# Antibody Fv variants against the archaeal phosphoribosylformylglycinamidine synthase subunit PurS

Target sequence: MLKATIIVKLKEGVDDPEGKTIKHSLELLNFEGIKEVKVAKLYEIYLDLSLEDGKKEVEEMIKKLLVNPIIHDYEFRVEEI

Starting Fv, numbered sequentially along each chain: VH: QVQLQESGAEVMKPGASVKISCKATGYSFSPFFIEWMKQRPGGGLEYIGEILAVYGETYYNEKFKGKATFTADTSSNTAYMQLSSLTSEDSAVYYCARTINGRQYWGQGTTLTVSS VL: DIELTQSPATLSVTPGDSVSLSCRASQSISDFLHWYQQKSHEPPRLLIKYASERLSGIPSRFSGSGSGTDFTLSINSVETEDFGMYFCGQLLLQPYTFGGGTKLEIK

Co-folded model of the target and the binder:
């Protein structure tokens, strides 16, 4: 059993529509002093694969779906559990 | 530009403890992964372990359990490694490292000298 | 732990020579073998990941090959900036481990 942990963040300078919407909604709820809201995703993916296969498959998941290299930065680890 | 800045060189006596810092600068904010390595004179590299900041999840190489302790302060984007019960065997250069988009970034290294 | 054995320990060469550095793993690591360069008083720098994938910005004179247990780093026409230490590292199974290094030095 493997656990993949993948962190996906927007690159510096990339517009964050979800963060902006959240900031606006918080201001409508009368929260003050909010400078910026940034949103990131952390994926925990549990795999029934060998460590070798799992590491390769996670990189494919990143390339094919989880990360857009134009707008995202990512970090990841795959560990046996 | 991603950079890792480590704390300065340390000279310590046997039995003491030391805390080495690794500050991440550039575009990063929490959470993040930091790896730690030891390099003794003669060039050999040893993997100490890693931390996922914000959650405090850690992996330690069995050789360093009880010797090294990782912590992080996500508000300052800084990871820490504490080395306890220092001996001359702990004299080395210590590196932190981070992998972003398949590219590895290393700190400049912290030289630790343990002597009487 | 997976042992990585590097050979030779030292290569003495003249700029312009071509060289090969060997790394052997104690068990199969597929292509999870990475090559690092370290110059005096500097941290290691990743050159090649996954045995053969050269990172952007690394000169094309560097190439890697191998899979399983036997891996080679090749430098075609060594330049003066290439002298230093070269390490292999495996990042398949924790604890991650490194070879003892090969020193590339001027003859």
């Amino acid at each position: 059993m493997l656990k993949a942990t993948i962190i996906v963040k927007l690159k510096e300078g990339v517009d964050d529509p979800e963060g902006k919407t959240i900031k606006h909604s918080l201001e409508l709820l009368n929260f003050e002093g909010i400078k910026e809201v940034k949103v990131a995703k952390l994926y925990e993916i549990y795999l029934d694969l060998s460590l070798e296969d799992g590491k390769k498959e996670v990189e494919e998941m990143i390339k094919k779906l989880l990360v857009n290299p134009i707008i995202h930065d990512y970090e990841f680890r795959v560990e046996e559990i | 530009q991603v950079q890792l800045q480590e704390s300065g060189a340390e000279v310590m006596k046997p039995g003491a403890s030391v805390k080495i810092s690794c500050k991440a600068t550039g575009y990063s904010f929490s959470p993040f992964f930091i790896e730690w390595m030891k390099q003794r004179p003669g060039g050999g590299l040893e993997y100490i372990g890693e931390i996922l900041a914000v959650y405090g999840e850690t992996y330690y190489n069995e050789k360093f359990k009880g010797k090294a302790t990782f912590t992080a302060d996500t508000s300052s984007n800084t990871a820490y490694m504490q080395l306890s019960s220092l001996t001359s065997e702990d004299s080395a250069v210590y590196y932190c490292a981070r992998t972003i988009n398949g590219r590895q970034y290393w700190g400049q290294g912290t030289t630790l000298t343990v002597s009487s | 732990d997976i042992e990585l054995t590097q050979s030779p320990a030292t290569l003495s060469v003249t700029p312009g020579d071509s060289v090969s550095l060997s790394c052997r793993a104690s068990q199969s690591i597929s292509d999870f073998l990475h090559w690092y360069q370290q110059k005096s008083h500097e941290p290691p720098r990743l050159l090649i990941k996954y045995a053969s994938e050269r990172l952007s910005g690394i000169p094309s004179r560097f190439s890697g090959s191998g899979s399983g247990t036997d891996f080679t780093l090749s430098i075609n026409s060594v330049e003066t900036e290439d002298f230093g230490m070269y390490f292999c590292g495996q990042l398949l199974l924790q604890p991650y481990t490194f070879g003892g290094g090969t020193k590339l030095e001027i003859k």

All structures and binding effects described here are computed predictions, and none has been measured.

## Heavy p.Phe32Asn and p.Leu52Phe, light p.Phe32Tyr

Predicted affinity rises, and this variant becomes the working design. In CDR-H1, Phe32 only grazed the target, whereas Asn32 packs against target Ile7 and Glu75 and hydrogen-bonds to the latter. In CDR-L1, Tyr32 keeps the ring's packing on target Glu52, Lys55 and Lys56 while adding hydrogen bonds to the helix backbone. Heavy position 52 remains marginal. The new polar contacts plausibly help, though no mutation is isolated.

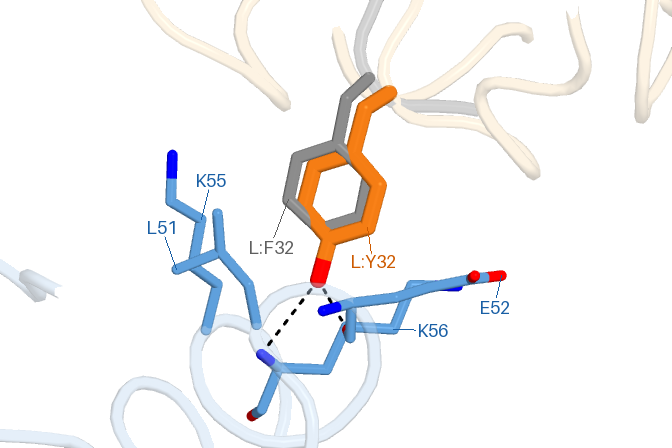
Light p.Phe32Tyr beside target Leu51, Glu52, Lys55 and Lys56, with the old side chain gray, the new one orange and the target blue. The close-ups each come from a single predicted structure, whose polar contacts are dashed; the description keeps to bonds found in a majority of the models.

## Heavy p.Asn32Phe, p.Thr99Trp and p.Ile100Leu

This variant is inferior by the score. Restoring heavy Phe32 removes the side-chain hydrogen bond to target Glu75. In CDR-H3, Leu100 loses isoleucine's packing on that glutamate, and Trp99 barely reaches it. A looser hold on Glu75 may explain the decline.

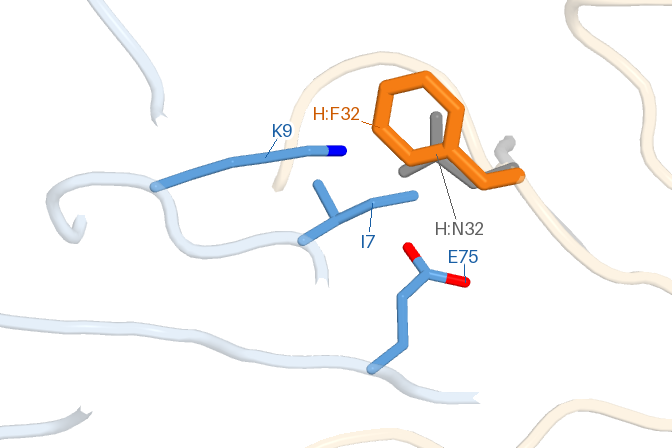
Heavy p.Asn32Phe with target Ile7, Lys9 and Glu75.

## Heavy p.Phe29Arg

This CDR-H1 mutation is predicted to be advantageous and is carried forward. Phe29 packed on target Lys9 and Lys38, yet Arg29 makes no lasting contact. Meanwhile, heavy Ser30 gains a hydrogen bond to Lys9, and heavy Arg98 no longer sits close to that like charge. The benefit therefore seems indirect, perhaps from the loop settling differently.

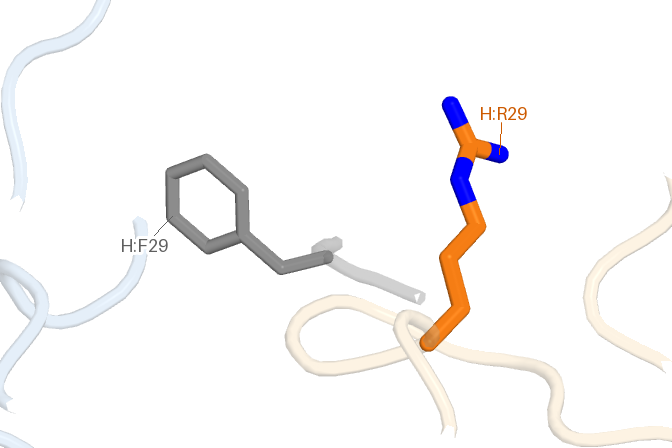
Heavy p.Phe29Arg, with the old binder overlaid on the new pose and no target residue near enough to draw.

## Heavy p.Ser28Ala, p.Phe33Tyr and p.Tyr55Ser

Predicted affinity falls sharply. Heavy Phe33, in CDR-H1, lay across target Thr5, Ile7, Glu75, Phe76 and Arg77; tyrosine retains only Phe76 and Arg77, suggesting that its hydroxyl fits poorly. Heavy Ser55, in CDR-H2, loses tyrosine's hydrogen bond to target Glu44, and heavy Ala28 gives up a faint contact with target Asp73.

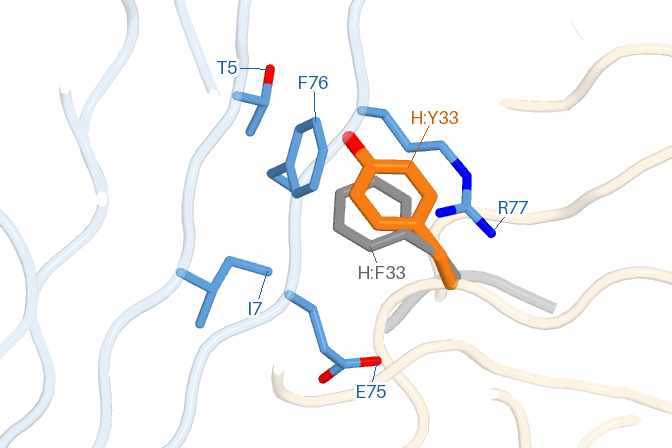
Heavy p.Phe33Tyr with target Thr5, Ile7, Glu75, Phe76 and Arg77.

## Light p.Tyr32Lys, p.Leu92Gly and p.Tyr96Ser

These mutations are predicted to destabilize the complex severely. Light Lys32 gains a salt bridge to target Asp53 but forfeits the hydrogen bonds to the helix backbone. In CDR-L3, Gly92 loses most of leucine's packing on target Leu51 and Glu52, and both it and Ser96 lose hydrogen bonds to target Lys55. The new charge pair apparently cannot compensate.

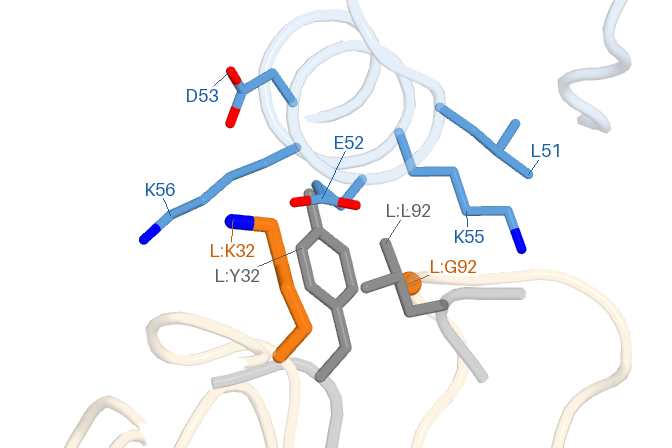
Light p.Tyr32Lys and p.Leu92Gly with target Leu51, Glu52, Asp53, Lys55 and Lys56.

## Heavy p.Gly102Leu

On its own, this CDR-H3 mutation is predicted to be damaging. Glycine skimmed target Tyr74, while leucine packs on target Phe76. The added contact does not explain the decline; a bulky hydrophobic side chain may strain the loop.

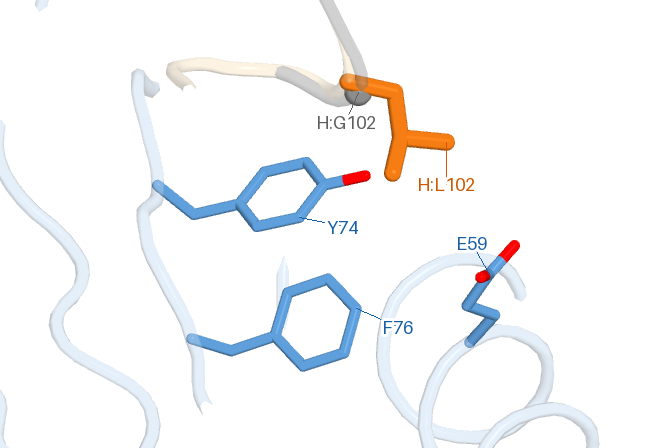
Heavy p.Gly102Leu with target Glu59, Tyr74 and Phe76.

## Heavy p.Phe33Tyr, p.Glu57Gln and p.Thr99Ile

The variant is far inferior by the score, and no reliable binding pose emerges. It alters the broadly packed heavy Phe33, removes the charge that paired heavy Glu57 with target Arg77, and enlarges the peripheral heavy Thr99. Suspicion again falls on Tyr33, without proof.

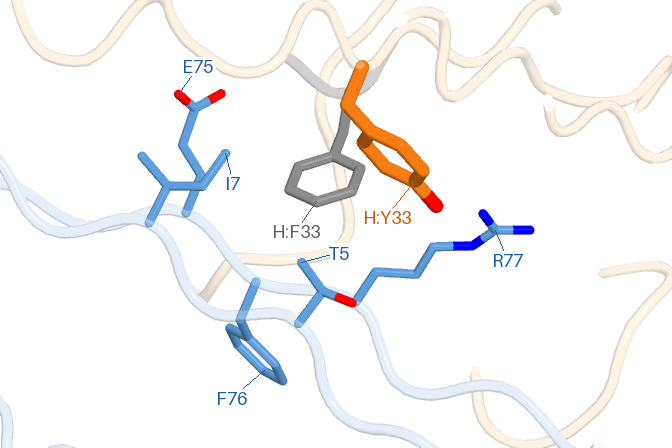
Heavy p.Phe33Tyr overlaid on the earlier design's pose, with target Thr5, Ile7, Glu75, Phe76 and Arg77.

## Heavy p.Phe52Leu and p.Tyr59Phe, light p.Leu92Phe

Predicted affinity drops. In the working design, heavy Phe52 now packs on target Thr5 and Ile7, which the smaller leucine only brushes. Heavy position 59 makes no stable contact either way. Light Phe92 preserves leucine's contacts and adds packing on target Lys55, but light Tyr32 loses its hydrogen bond to the target Glu52 backbone. Either loss could contribute.

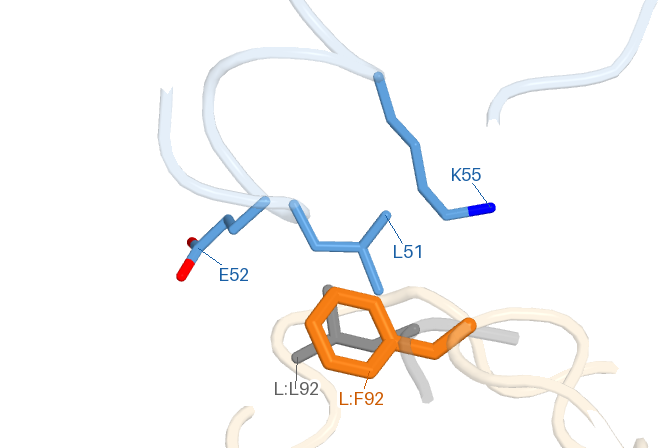
Light p.Leu92Phe with target Leu51, Glu52 and Lys55.

## Heavy p.Tyr55Phe and p.Asn101Arg, light p.Ser30Asn

This combination is predicted to be highly damaging and leaves the pose uncertain. Heavy Asn101, in CDR-H3, packed against and hydrogen-bonded to target Asp73 and Tyr74, a close fit that the longer arginine may be unable to reproduce. Heavy Phe55 also lacks the hydroxyl that bonded to target Glu44, and light Ser30 had rested on target Glu52.

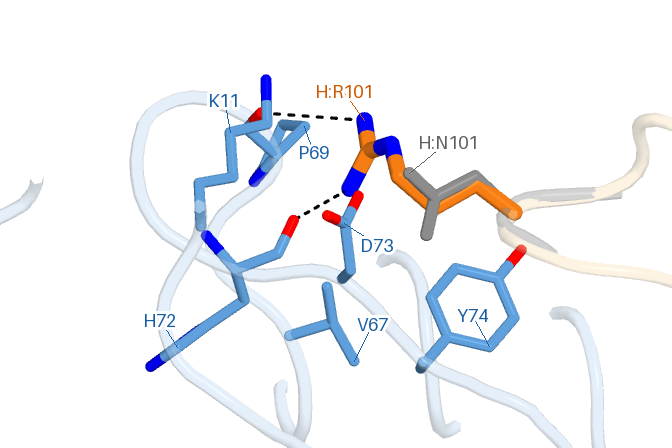
Heavy p.Asn101Arg with target Lys11, Val67, Pro69, His72, Asp73 and Tyr74.

## Heavy p.Tyr55Arg and p.Gly102Asp, light p.Tyr32Phe

The mutations are predicted to be tolerated, with no clear gain, so the working design stands. Heavy Arg55 turns the hydrogen bond to target Glu44 into a salt bridge but approaches the like-charged target Lys3. Heavy Asp102, like glycine, only skims target Tyr74. Light Phe32 keeps its packing without the hydrogen bonds, hinting that the ring matters more than the hydroxyl, although opposing effects may cancel.

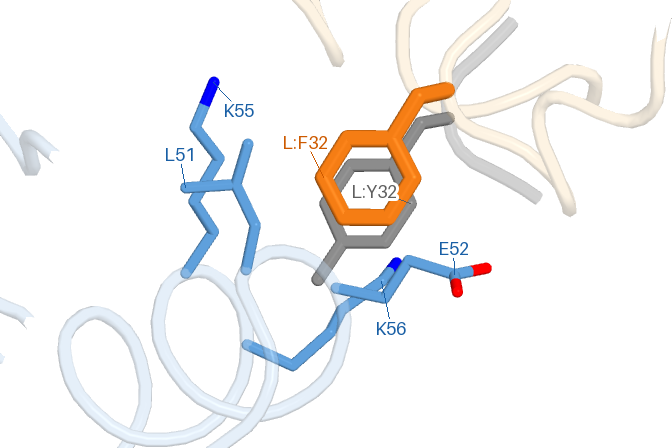
Light p.Tyr32Phe with target Leu51, Glu52, Lys55 and Lys56.

## Heavy p.Tyr55Phe, light p.Ser30His and p.Tyr32Asp

Here predicted affinity falls. Light Asp32 forms a salt bridge with target Lys55 but surrenders the ring's packing and hydrogen bonds along the helix. Heavy Phe55 trades the bond to target Glu44 for packing on target Leu42, and light His30 adds a hydrogen bond to target Glu52. Once more, charge looks like a poor substitute for the light-chain ring.

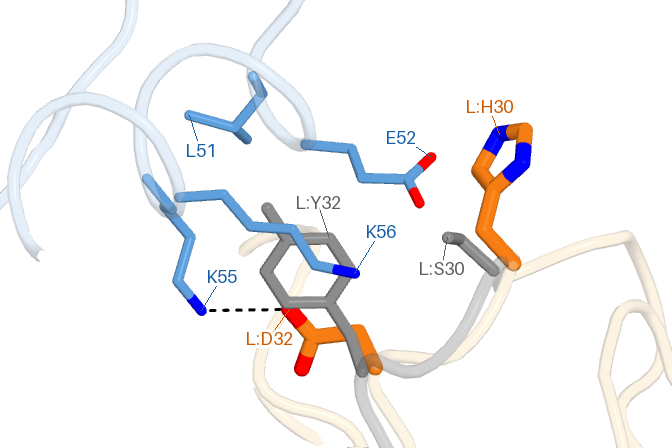
Light p.Tyr32Asp and p.Ser30His with target Leu51, Glu52, Lys55 and Lys56.

## Heavy p.Thr58Ala and p.Ile100Leu, light p.Leu91Pro

Together these are predicted to stabilize the complex, and all enter the working design. Their own contacts hardly change: heavy position 58 stays off the target, heavy Leu100 packs on target Glu75, and light Pro91 keeps the backbone hydrogen bond to target Lys55. Elsewhere, heavy Tyr27 engages target Asp73 and heavy Asn32 adds a backbone bond to Glu75, while heavy Phe52 loses packing. The gain may be conformational. Leu100 also appeared in an inferior variant, so context matters.

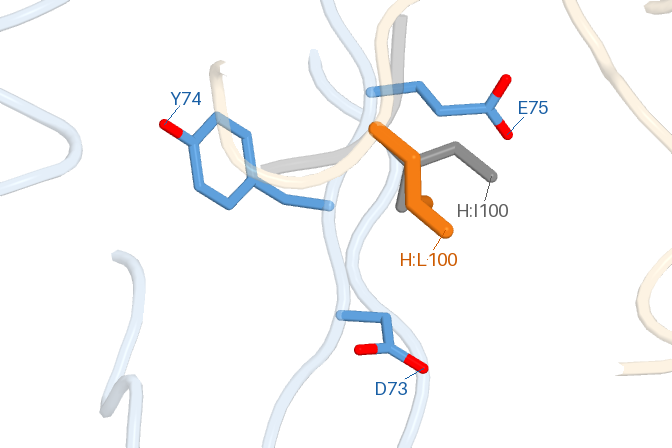
Heavy p.Ile100Leu with target Asp73, Tyr74 and Glu75.

## Heavy p.Thr99Val and p.Gln104Glu, light p.Glu53Thr

Predicted affinity is essentially unchanged, and the variant is set aside. Heavy Val99, similar in size to threonine, still only grazes target Tyr74 and Glu75. Heavy position 104 and light position 53 make no persistent contact before or after.

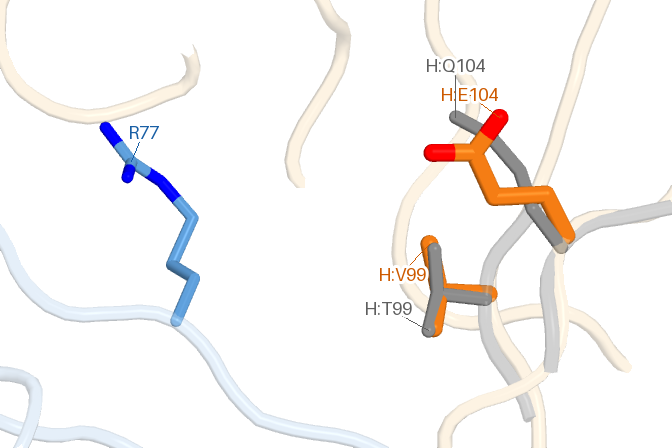
Heavy p.Thr99Val and p.Gln104Glu with target Arg77.

## Heavy p.Ser30Arg and p.Asn101Glu, light p.Tyr96Gly

Predicted affinity plunges, and the complex cannot be modelled with confidence. Heavy Glu101 would bring negative charge to target Asp73, where asparagine hydrogen-bonded. Heavy Arg30 replaces a small residue near target Lys9, and light Gly96 removes the side chain that bonded to target Lys55. Any of these could contribute.

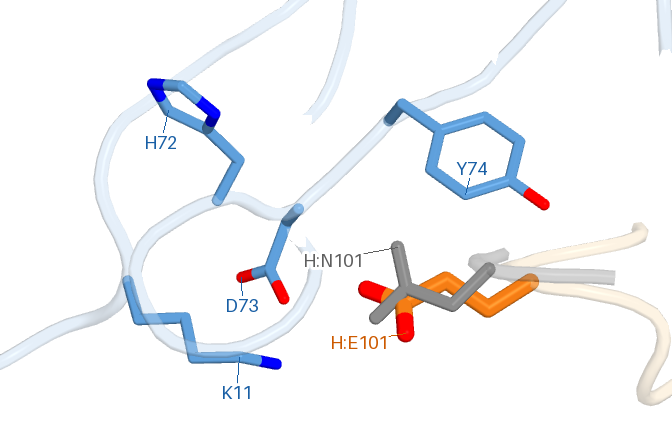
Heavy p.Asn101Glu with target Lys11, His72, Asp73 and Tyr74.

## Heavy p.Arg29Phe and p.Asn32Tyr, light p.Pro91Gly

By the score, this variant is inferior. Heavy Phe29 packs on target Lys9, Asp73, Tyr74 and Glu75, far more contact than arginine made. Heavy Tyr32 hydrogen-bonds to Lys9 but loses asparagine's side-chain bond to Glu75. Light Gly91 keeps the backbone bond to target Lys55. The extra bulk may disturb neighbors, since heavy Tyr27, Phe33 and Glu35 all lose contacts.

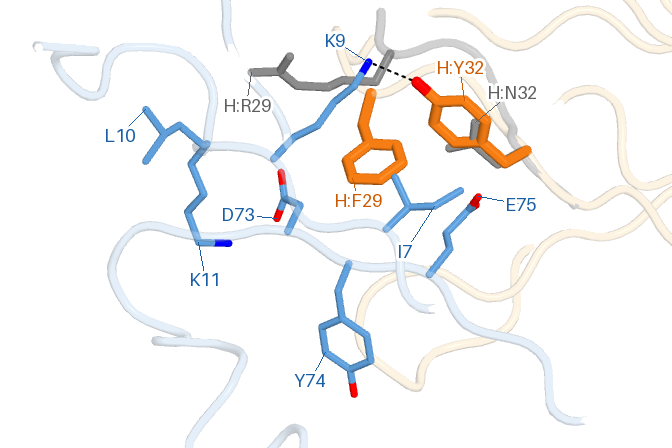
Heavy p.Asn32Tyr and p.Arg29Phe with target Ile7, Lys9, Leu10, Lys11, Asp73, Tyr74 and Glu75.

## Heavy p.Gln104Glu, light p.Glu53Thr and p.Gln94Phe

The variant is superior by the score and becomes the working design. None of the mutated positions holds a contact with the target, although heavy Tyr59 gains a hydrogen bond to target Glu79. The first two mutations gave no gain alongside heavy p.Thr99Val, which points tentatively to light Phe94 in CDR-L3, acting indirectly.

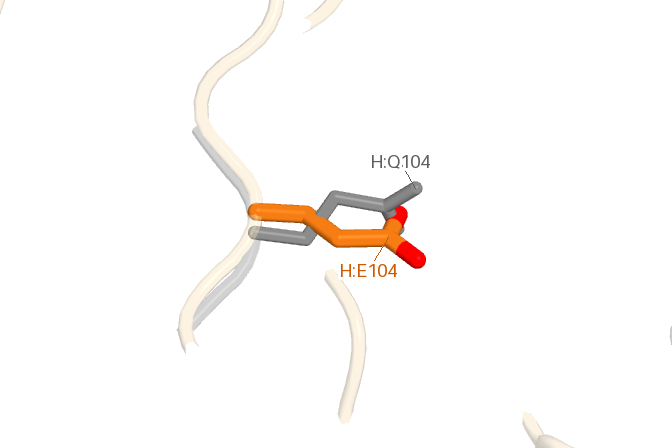
Heavy p.Gln104Glu, with no target residue close enough to show.

## Heavy p.Phe33Tyr and p.Gly102Trp, light p.Pro91Ile

These mutations are predicted to be severely damaging, and no trustworthy pose results. Heavy Tyr33 again adds a hydroxyl to the ring lying across the target's strands, heavy Trp102 adds bulk where leucine was unfavorable, and light Ile91 replaces the proline whose backbone bonded to target Lys55. Their effects cannot be separated.

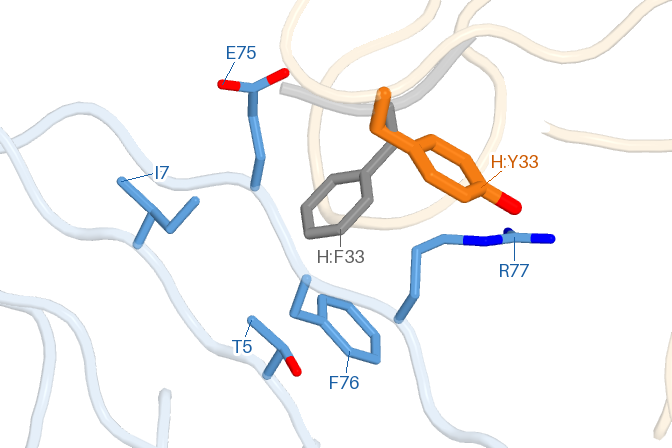
Heavy p.Phe33Tyr superimposed on the earlier design's pose, with target Thr5, Ile7, Glu75, Phe76 and Arg77.

## What this target wants from a binder

The best design is far superior to the start by the score, and its predicted interface is confident. It carries heavy p.Phe29Arg, p.Phe32Asn, p.Leu52Phe, p.Thr58Ala, p.Ile100Leu and p.Gln104Glu, with light p.Phe32Tyr, p.Glu53Thr, p.Leu91Pro and p.Gln94Phe.

Final sequence: VH: QVQLQESGAEVMKPGASVKISCKATGYSRSPNFIEWMKQRPGGGLEYIGEIFAVYGEAYYNEKFKGKATFTADTSSNTAYMQLSSLTSEDSAVYYCARTLNGREYWGQGTTLTVSS VL: DIELTQSPATLSVTPGDSVSLSCRASQSISDYLHWYQQKSHEPPRLLIKYASTRLSGIPSRFSGSGSGTDFTLSINSVETEDFGMYFCGQPLLFPYTFGGGTKLEIK

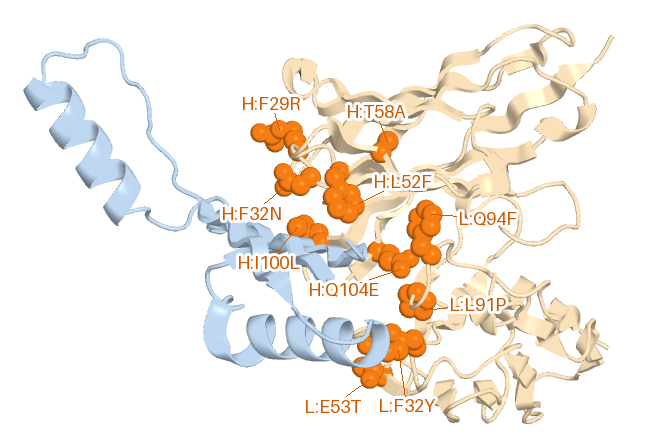
The whole final complex, with the target pale blue, the binder pale orange and side chains that differ from the start as orange spheres.

On the target's strands, the predictions favor heavy Phe33 for broad packing and compact amides at heavy 32 and 101, hydrogen-bonding to target Glu75 and to Asp73 and Tyr74, respectively. Heavy Glu35 and Glu50 pair with target Arg77, and heavy Arg98 with target Glu75, though these were never varied. Heavy 55 seems to suit a long side chain that can donate a hydrogen bond to target Glu44.

On the helix, they favor an aromatic ring at light 32, leucine at light 92 against target Leu51 and Glu52, and light Tyr96 bonded to target Lys55. Light Asp31 and Tyr50 add polar contacts to target Lys56 and Glu59.

The predictions argue against tyrosine at heavy 33, aromatics at heavy 32, and charge at heavy 101 or light 32, although these were tried only in combination. Single mutations disfavor leucine at heavy 102 and prefer arginine to phenylalanine at heavy 29, in both cases favoring the residue that touches the target less.